Side-chain replacements in an antibody Fv against a DNA methyltransferase

The starting design was an antibody Fv set against a patch of helices and loops on a DNA methyltransferase from Actinomycetota, whose sequence here may be a single domain. All structures and binding effects described here were computed, not measured.

Target: MRDPSVRDERVLAVVSLVPPGNLVSYGDIAELLGECGFSCTARQVARALSEFGSSVPWWRVVQSGGTLAEQVLARARESLAAEGVVTDGRRVDLKGRRWHPDLDEVRAALAGSGLL

Starting design: VH: EVQLVESGGGLVQPGGSLRLSCAASGFTFSDYFMNWVRQAPGKGLEWVGEILNKRYRYTTHYAESVKGRFTISRDDSKNSLYLQMNSLKTEDTAVYYCARGEDDGDGGYDPNSYFQPWGQGTTVTVSS VL: DIVMTQTPLSLSVTPGQPASISCKSSQSLLLLGYGPQLNWVLQKPGQSPQRLIYEASNRDSGVPDRFSGSGSGTDFTLKISRVEAEDVGVYYCMQYLDLVTFGQGTKLEIK

Co-folded model of the target and the binder:
């Protein structure tokens, strides 16, 4: 098993900030990191969560259309329901629940974790 | 209607240089990452490298076999992808294909676009 | 580098009979929130490559339903339920989890 890179740790730190009942896409996380000066793609976000995401609210991160992949649907649905987020088949209301953080808030969290 | 067309192949001596082009049409070129793939005569497919889009500052990645000798670039205003090949070796003899990569127009990842379509290929021959 | 290993490298099939091609990766191709990061590509004689299947099991538009892909993690299979003459060519698996690598190819021929 590989050790997490600094990029992986940055992804985990930002995902940890997503509040209960809020949602983001993989691309949203990548864009927030990019705005902080750290190159990251949506696929790299998904990879970090696949390998190291068990301790962060990974169920709050969805595909850009609000779709949950079949492979995670049952686990994600349970956690989302506990936060008052309704799933309709494989879809959630990403547009209505989208997290829009202040960039300074994201930077502060990264600084607090030594990841700037 | 989605189409990729390579050009610029030819015969070149070892140590020489050649620039390949790939013209794209039928899709919003600037939304996509792009790839080069090659196939030596009688051999399998070998990935050469990729170039990301403007969101990621056109970052490139290369296979180890070409790193330092090949440079991928793009011109979004011309819907064109380029491969500059320097210090060519006989091992670089191949048909070169361009292929569409990741759709990243709004910062999302859509694997449905990965390596579809492919161009028709252009042949590079490196020999004395 | 993620290594992709295909078996068999050559396959000769009587028309109407099934065919099965195996592809193994040196690392898991699972990606959270998505399917496995693996495509199947066919290169027919004298043609450029064309994608058949993406994310291990999703057929492209226009690909006949006799083609099916399966697998997860490191072990993947392409099956053709009844081989037809038009299916001849070289089949490649490819991973796109970390850069891109192809399997060696499997040449399918008709007996």

Numbering is sequential along each chain, not by an antibody scheme. Heavy-chain Phe33 and Tyr56 rested on target Thr41, while CDR-H3 gathered around target Arg43, which formed a salt bridge with heavy-chain Glu102. Light-chain Asp98 paired likewise with target Arg47. In CDR-L1, light-chain Leu32 sat among target Leu49, Ser50, Trp58 and Val72, and light-chain Tyr34 lay against target Tyr26, Ala46 and Gln63. Each new design was made from, and compared with, the best so far, called the template.

The first design combined heavy-chain Gly107→Lys with light-chain Gly35→Ala and gave a large loss in predicted affinity. Both glycines had only grazed the target, as did their successors, the lysine near target Gln63 and Ser64 and the alanine near target Ala69 and Gln71. These contacts did not explain the loss, though the loops may have needed glycine's backbone freedom.

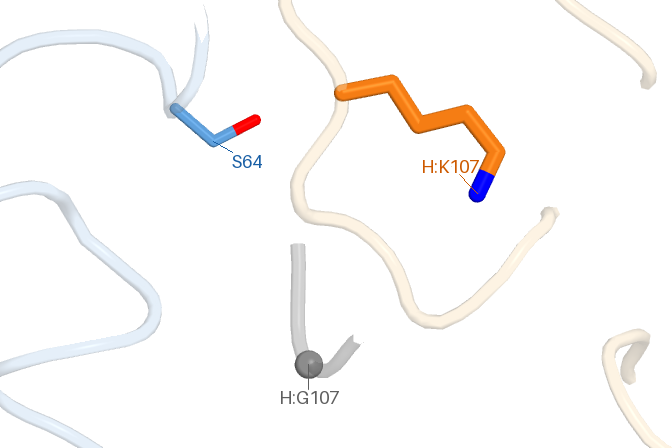
Heavy-chain Gly107→Lys near target Ser64, with the old binder laid onto the new pose (old side chain gray, new orange, target residues blue). Each close-up shows one of several predicted models, with close polar atoms joined by dashes; a bond that most other predictions lack is treated as absent in the text.

Heavy-chain Glu102→Pro with light-chain Tyr34→Phe left the predicted binding advantage with the template. Proline gave up the salt bridge to target Arg43, and phenylalanine kept target Tyr26 and Gln63 but lost Ala46. The pose shifted, with Arg43 pairing with heavy-chain Glu50 and losing its hydrogen bond to the light-chain Tyr96 backbone. Removing the acid was a plausible cause, although neither replacement was tested alone.

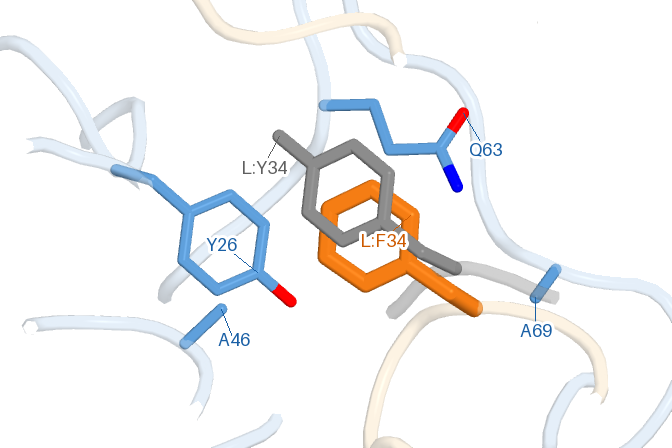
Light-chain Tyr34→Phe with target Tyr26, Ala46, Gln63 and Ala69.

For the design with light-chain Leu97→Tyr and Val100→Thr, modelled affinity improved. The leucine, in CDR-L3, had simply leaned on target Arg47. Tyrosine kept that contact, added a backbone hydrogen bond to it, and reached target Glu51 with both packing and a hydrogen bond. A longer side chain with a polar tip probably suited this charged helix face, whereas position 100 made no lasting contact either way. Both replacements entered the template.

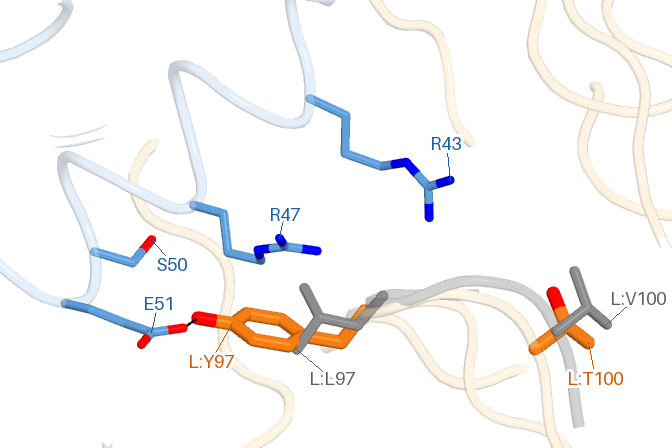
Light-chain Leu97→Tyr and Val100→Thr with target Arg43, Arg47, Ser50 and Glu51.

Heavy-chain Asp106→Tyr with light-chain Gly35→Ala was predicted to leave the Fv much less able to bind. Position 106 traded a glancing contact with target Ser64 for one with Glu31, and position 35 still brushed target Gln71. Light-chain Tyr97 lost its backbone hydrogen bond to target Arg47, but target Arg43 gained hydrogen bonds, so the contacts gave no clear explanation. Gly35→Ala had now accompanied two large losses, which made it a suspect.

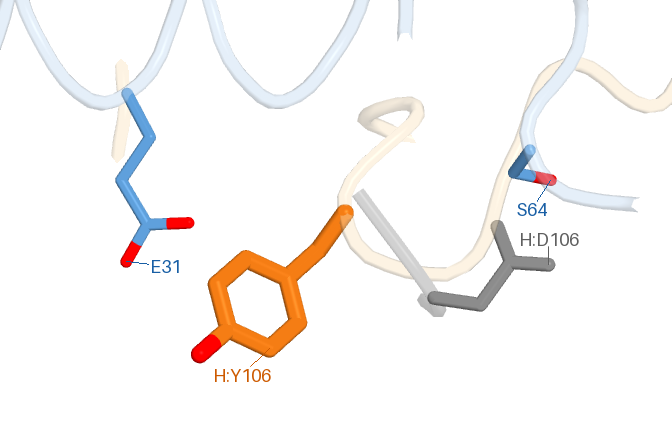
Heavy-chain Asp106→Tyr with target Glu31 and Ser64.

A design carrying heavy-chain Phe33→Glu, Leu52→Phe and Tyr56→Lys with light-chain Asp98→Thr was expected to bind more weakly than the template. Positions 33 and 52 let go of target Thr41, and the lysine retained Thr41 but not Cys40. Threonine, short and neutral, could not replace the salt bridge to target Arg47. Either the thinner packing or the missing charge pair could have been responsible.

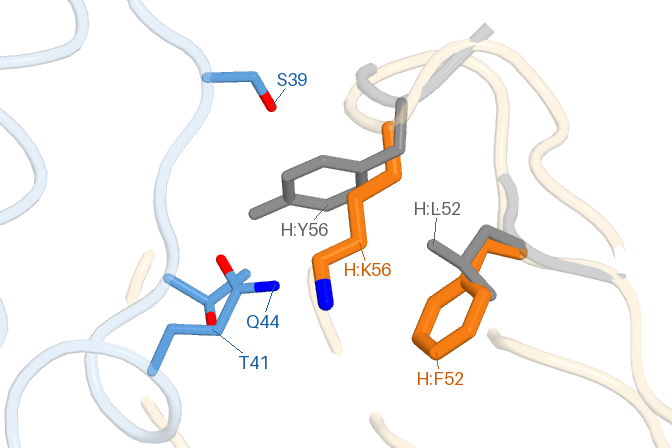
Heavy-chain Tyr56→Lys and Leu52→Phe with target Ser39, Thr41 and Gln44, the old binder laid onto the new pose.

Light-chain Leu30→Asn and Leu32→Ile brought a gain in predicted affinity. Isoleucine preserved the backbone hydrogen bonds to target Tyr26 and Ser50 and the packing against target Leu49, Ser50 and Trp58, while exchanging Val72 for Ala46. Asparagine left target Gln71, where the leucine had rested, and only skimmed Ser50. Branching nearer the backbone may have fitted this largely hydrophobic site better, but the two effects were not separated. Both replacements were carried forward.

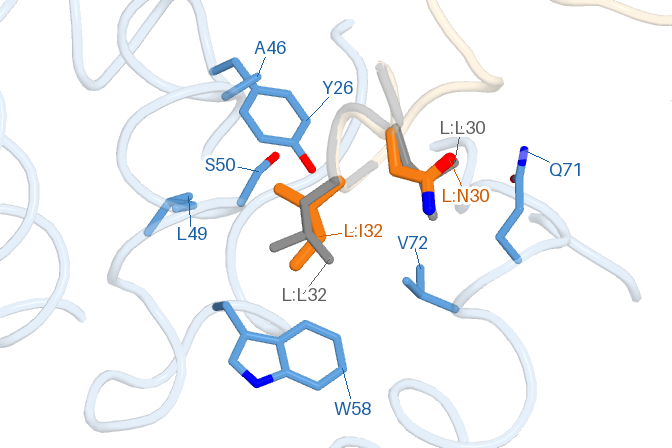
Light-chain Leu32→Ile and Leu30→Asn with target Tyr26, Ala46, Leu49, Ser50, Trp58, Gln71 and Val72.

When heavy-chain Gly107→Ala and Tyr114→Arg were joined with light-chain Tyr96→Phe and Tyr97→Val, computed binding strongly favored the template. The new arginine put a positive charge close to target Arg43, which the tyrosine had only brushed. Valine still touched target Arg47 but lost the backbone hydrogen bond there and all contact with Glu51. Position 96 kept its backbone bond to Arg43, and position 107 remained peripheral. Charge repulsion and the shortened side chain at 97 were the likeliest costs.

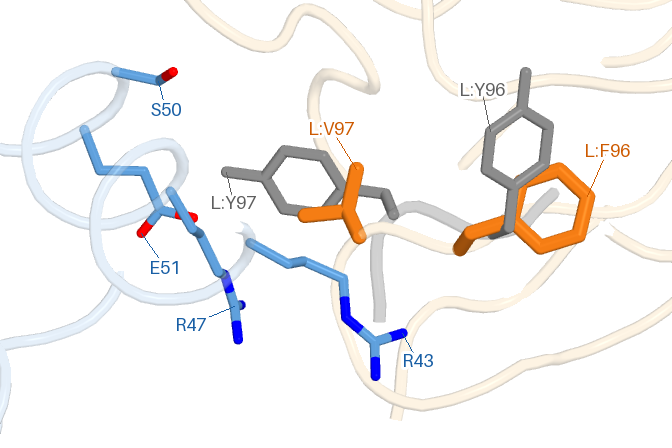
Light-chain Tyr97→Val and Tyr96→Phe with target Arg43, Arg47, Ser50 and Glu51.

With heavy-chain Tyr58→Gly and Asp103→Phe, predicted affinity held about steady. Neither position engaged the target consistently before or after, which may be why such different side chains were tolerated. The template stayed as it was.

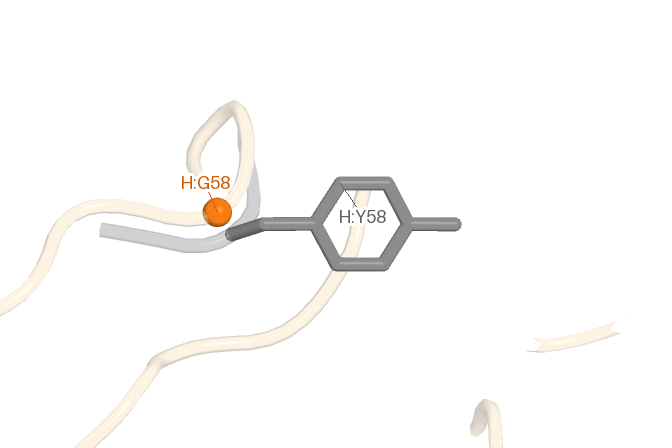
Heavy-chain Tyr58→Gly, with no target residue close enough to be drawn.

Light-chain Ile32→Phe, Tyr34→Phe, Tyr97→Leu and Thr100→Val were modelled as leaving the Fv far less able to bind. At position 32, phenylalanine lost the backbone hydrogen bonds to target Tyr26 and Ser50 and moved from target Ala46 and Leu49 toward Val72 and Arg75, suggesting that the ring was too bulky to sit as isoleucine had. Position 34 lost a backbone bond to target Gln71. Leucine at 97 surrendered target Glu51 and the backbone bond to Arg47. New heavy-chain contacts, including a salt bridge from Arg55 to target Glu31, apparently did not compensate.

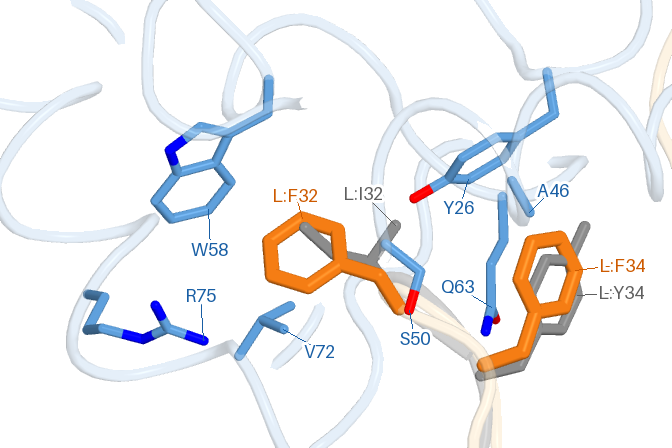
Light-chain Ile32→Phe and Tyr34→Phe with target Tyr26, Ala46, Ser50, Trp58, Gln63, Val72 and Arg75.

The design with heavy-chain Glu102→Pro and light-chain Ile32→Leu, Tyr34→Phe and Tyr97→Leu was expected to show much weaker binding than the template. Proline again removed the salt bridge to target Arg43, leucine at 97 dropped the hydrogen bonds to target Arg47 and Glu51, and position 34 lost its bond to target Gln71. Leucine at 32 kept its backbone bonds but returned from target Ala46 to Val72. Losing several polar anchors together probably contributed.

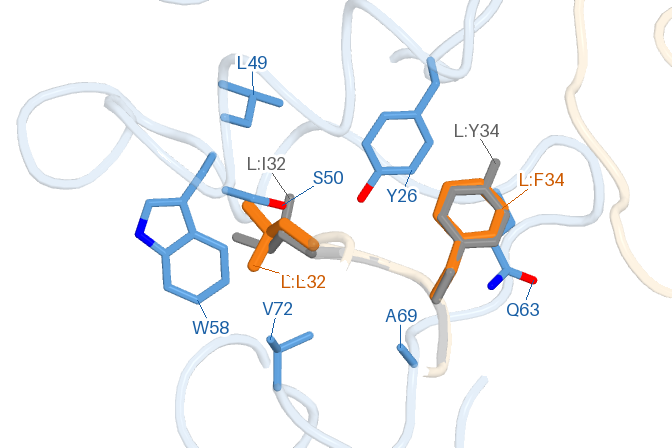
Light-chain Ile32→Leu and Tyr34→Phe with target Tyr26, Leu49, Ser50, Trp58, Gln63, Ala69 and Val72.

Heavy-chain Glu102→Asn and Phe115→Glu, together with light-chain Ile32→Phe and Gly35→Pro, produced a large loss in computed affinity. Neutral asparagine did not hold target Arg43, and heavy-chain Tyr109 also came away from that arginine. Phenylalanine at 32 kept the backbone bond to target Ser50 but again lost the one to Tyr26. The proline scarcely reached target Gln71 and position 115 stayed off the interface, so any effect of those two was presumably on loop shape.

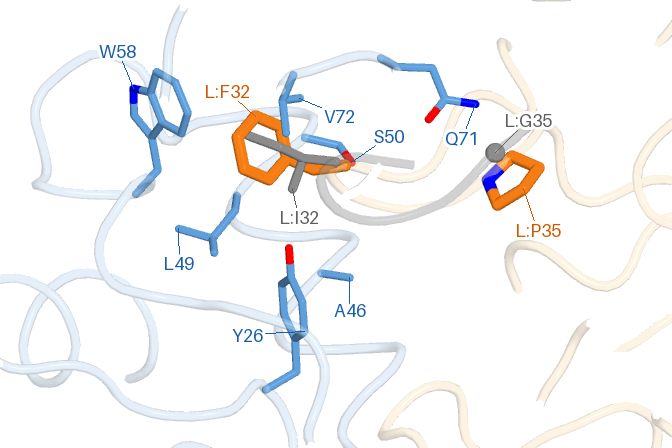
Light-chain Ile32→Phe and Gly35→Pro with target Tyr26, Ala46, Leu49, Ser50, Trp58, Gln71 and Val72.

Light-chain Ile32→Leu and Tyr97→Leu, which restored two starting residues, gave the template a large advantage in predicted binding. Position 32 again swapped target Ala46 for Val72, and position 97 lost target Glu51 and its backbone bond to Arg47. This pair was thus enough for a large loss with heavy-chain Glu102 and light-chain Tyr34 intact. The contacts pointed more toward position 97, without isolating it.

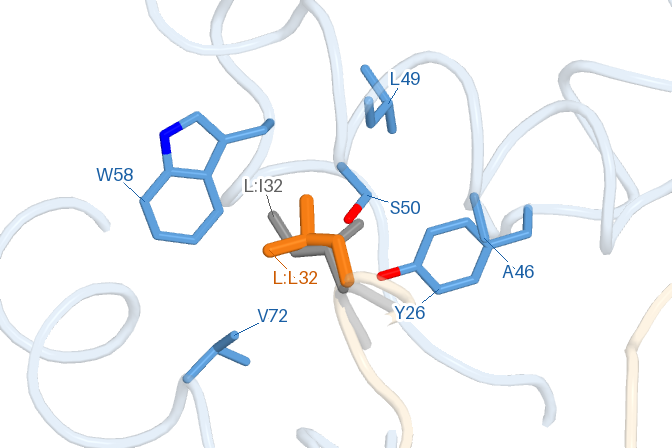
Light-chain Ile32→Leu with target Tyr26, Ala46, Leu49, Ser50, Trp58 and Val72.

For heavy-chain Tyr56→His, Arg57→Gly, Gly101→Ala and Asp103→Phe, modelled affinity rose. Histidine stayed against target Thr41 and hydrogen-bonded to the backbone of target Cys40, where tyrosine had only packed. The other three positions had no persistent target contact. Elsewhere, heavy-chain Tyr109 settled onto target Ala42, and both it and light-chain Gln37 gained hydrogen bonds to target Arg43, while light-chain Tyr34 lost target Ala46. The smaller polar ring may have suited the target loop, though reshaping of the CDRs could also have helped. All four replacements entered the template.

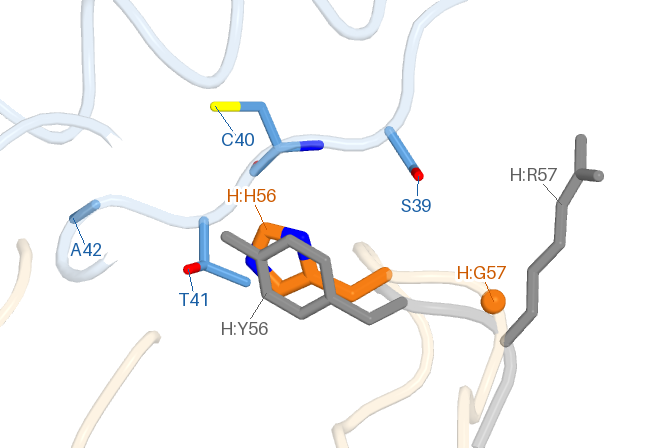
Heavy-chain Tyr56→His and Arg57→Gly with target Ser39, Cys40, Thr41 and Ala42.

Heavy-chain His56→Tyr and Tyr58→Gly with light-chain Asn30→Asp and Tyr34→Phe were expected to give weaker binding than the template. Tyrosine reverted to packing without the hydrogen bond to target Cys40, and heavy-chain Tyr109 left target Ala42. Position 30 still only skimmed target Ser50, while phenylalanine at 34 gained target Ala46 and a backbone bond to Gln71. The result fitted a useful role for the histidine without proving it, and the replacements were not kept.

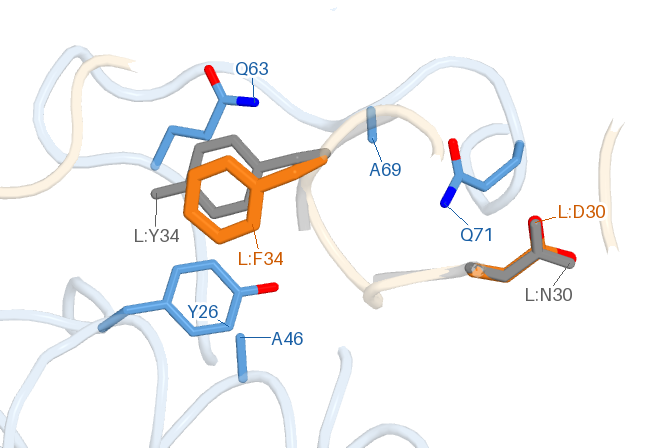
Light-chain Tyr34→Phe and Asn30→Asp with target Tyr26, Ala46, Gln63, Ala69 and Gln71.

The best design overall carried heavy-chain Tyr56→His, Arg57→Gly, Gly101→Ala and Asp103→Phe, and light-chain Leu30→Asn, Leu32→Ile, Leu97→Tyr and Val100→Thr. It was predicted to bind far better than the starting design, and its interface was modelled with confidence.

Final design: VH: EVQLVESGGGLVQPGGSLRLSCAASGFTFSDYFMNWVRQAPGKGLEWVGEILNKRHGYTTHYAESVKGRFTISRDDSKNSLYLQMNSLKTEDTAVYYCARAEFDGDGGYDPNSYFQPWGQGTTVTVSS VL: DIVMTQTPLSLSVTPGQPASISCKSSQSLNLIGYGPQLNWVLQKPGQSPQRLIYEASNRDSGVPDRFSGSGSGTDFTLKISRVEAEDVGVYYCMQYYDLTTFGQGTKLEIK

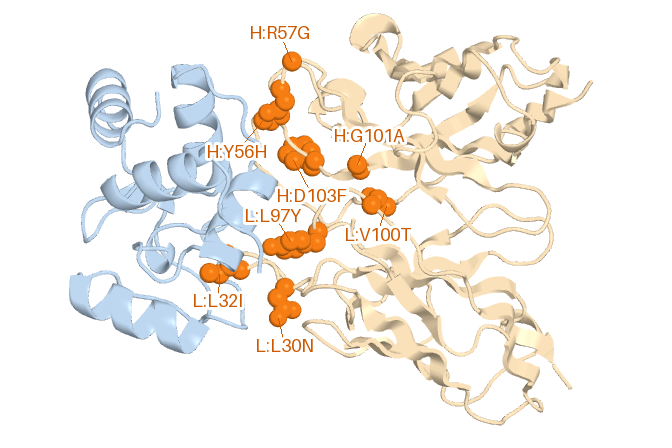
The whole final complex, with the target pale blue, the Fv pale orange and the side chains that differ from the start as orange spheres.

Against this target, the predictions favored an acid for each of two arginines: heavy-chain Glu102 for target Arg43, supported by hydrogen bonds from heavy-chain Tyr109, light-chain Gln37 and the light-chain Tyr96 backbone, and light-chain Asp98 for target Arg47. They favored tyrosine at light-chain 97, long and polar enough to reach target Glu51, and a hydrogen-bonding histidine at heavy-chain 56 beside target Cys40. In light-chain CDR-L1, they favored a compact aliphatic residue at 32 against target Leu49 and Trp58, with Leu31, Gly33 and Tyr34 holding the neighboring surface.

Designs fared worse in the predictions when they removed either acid, placed a positive charge beside target Arg43, put phenylalanine at light-chain 32 or 34, shortened light-chain 97, or replaced light-chain Gly35 or heavy-chain Gly107. Each of those replacements came with others, so the case for avoiding any one of them remained an inference.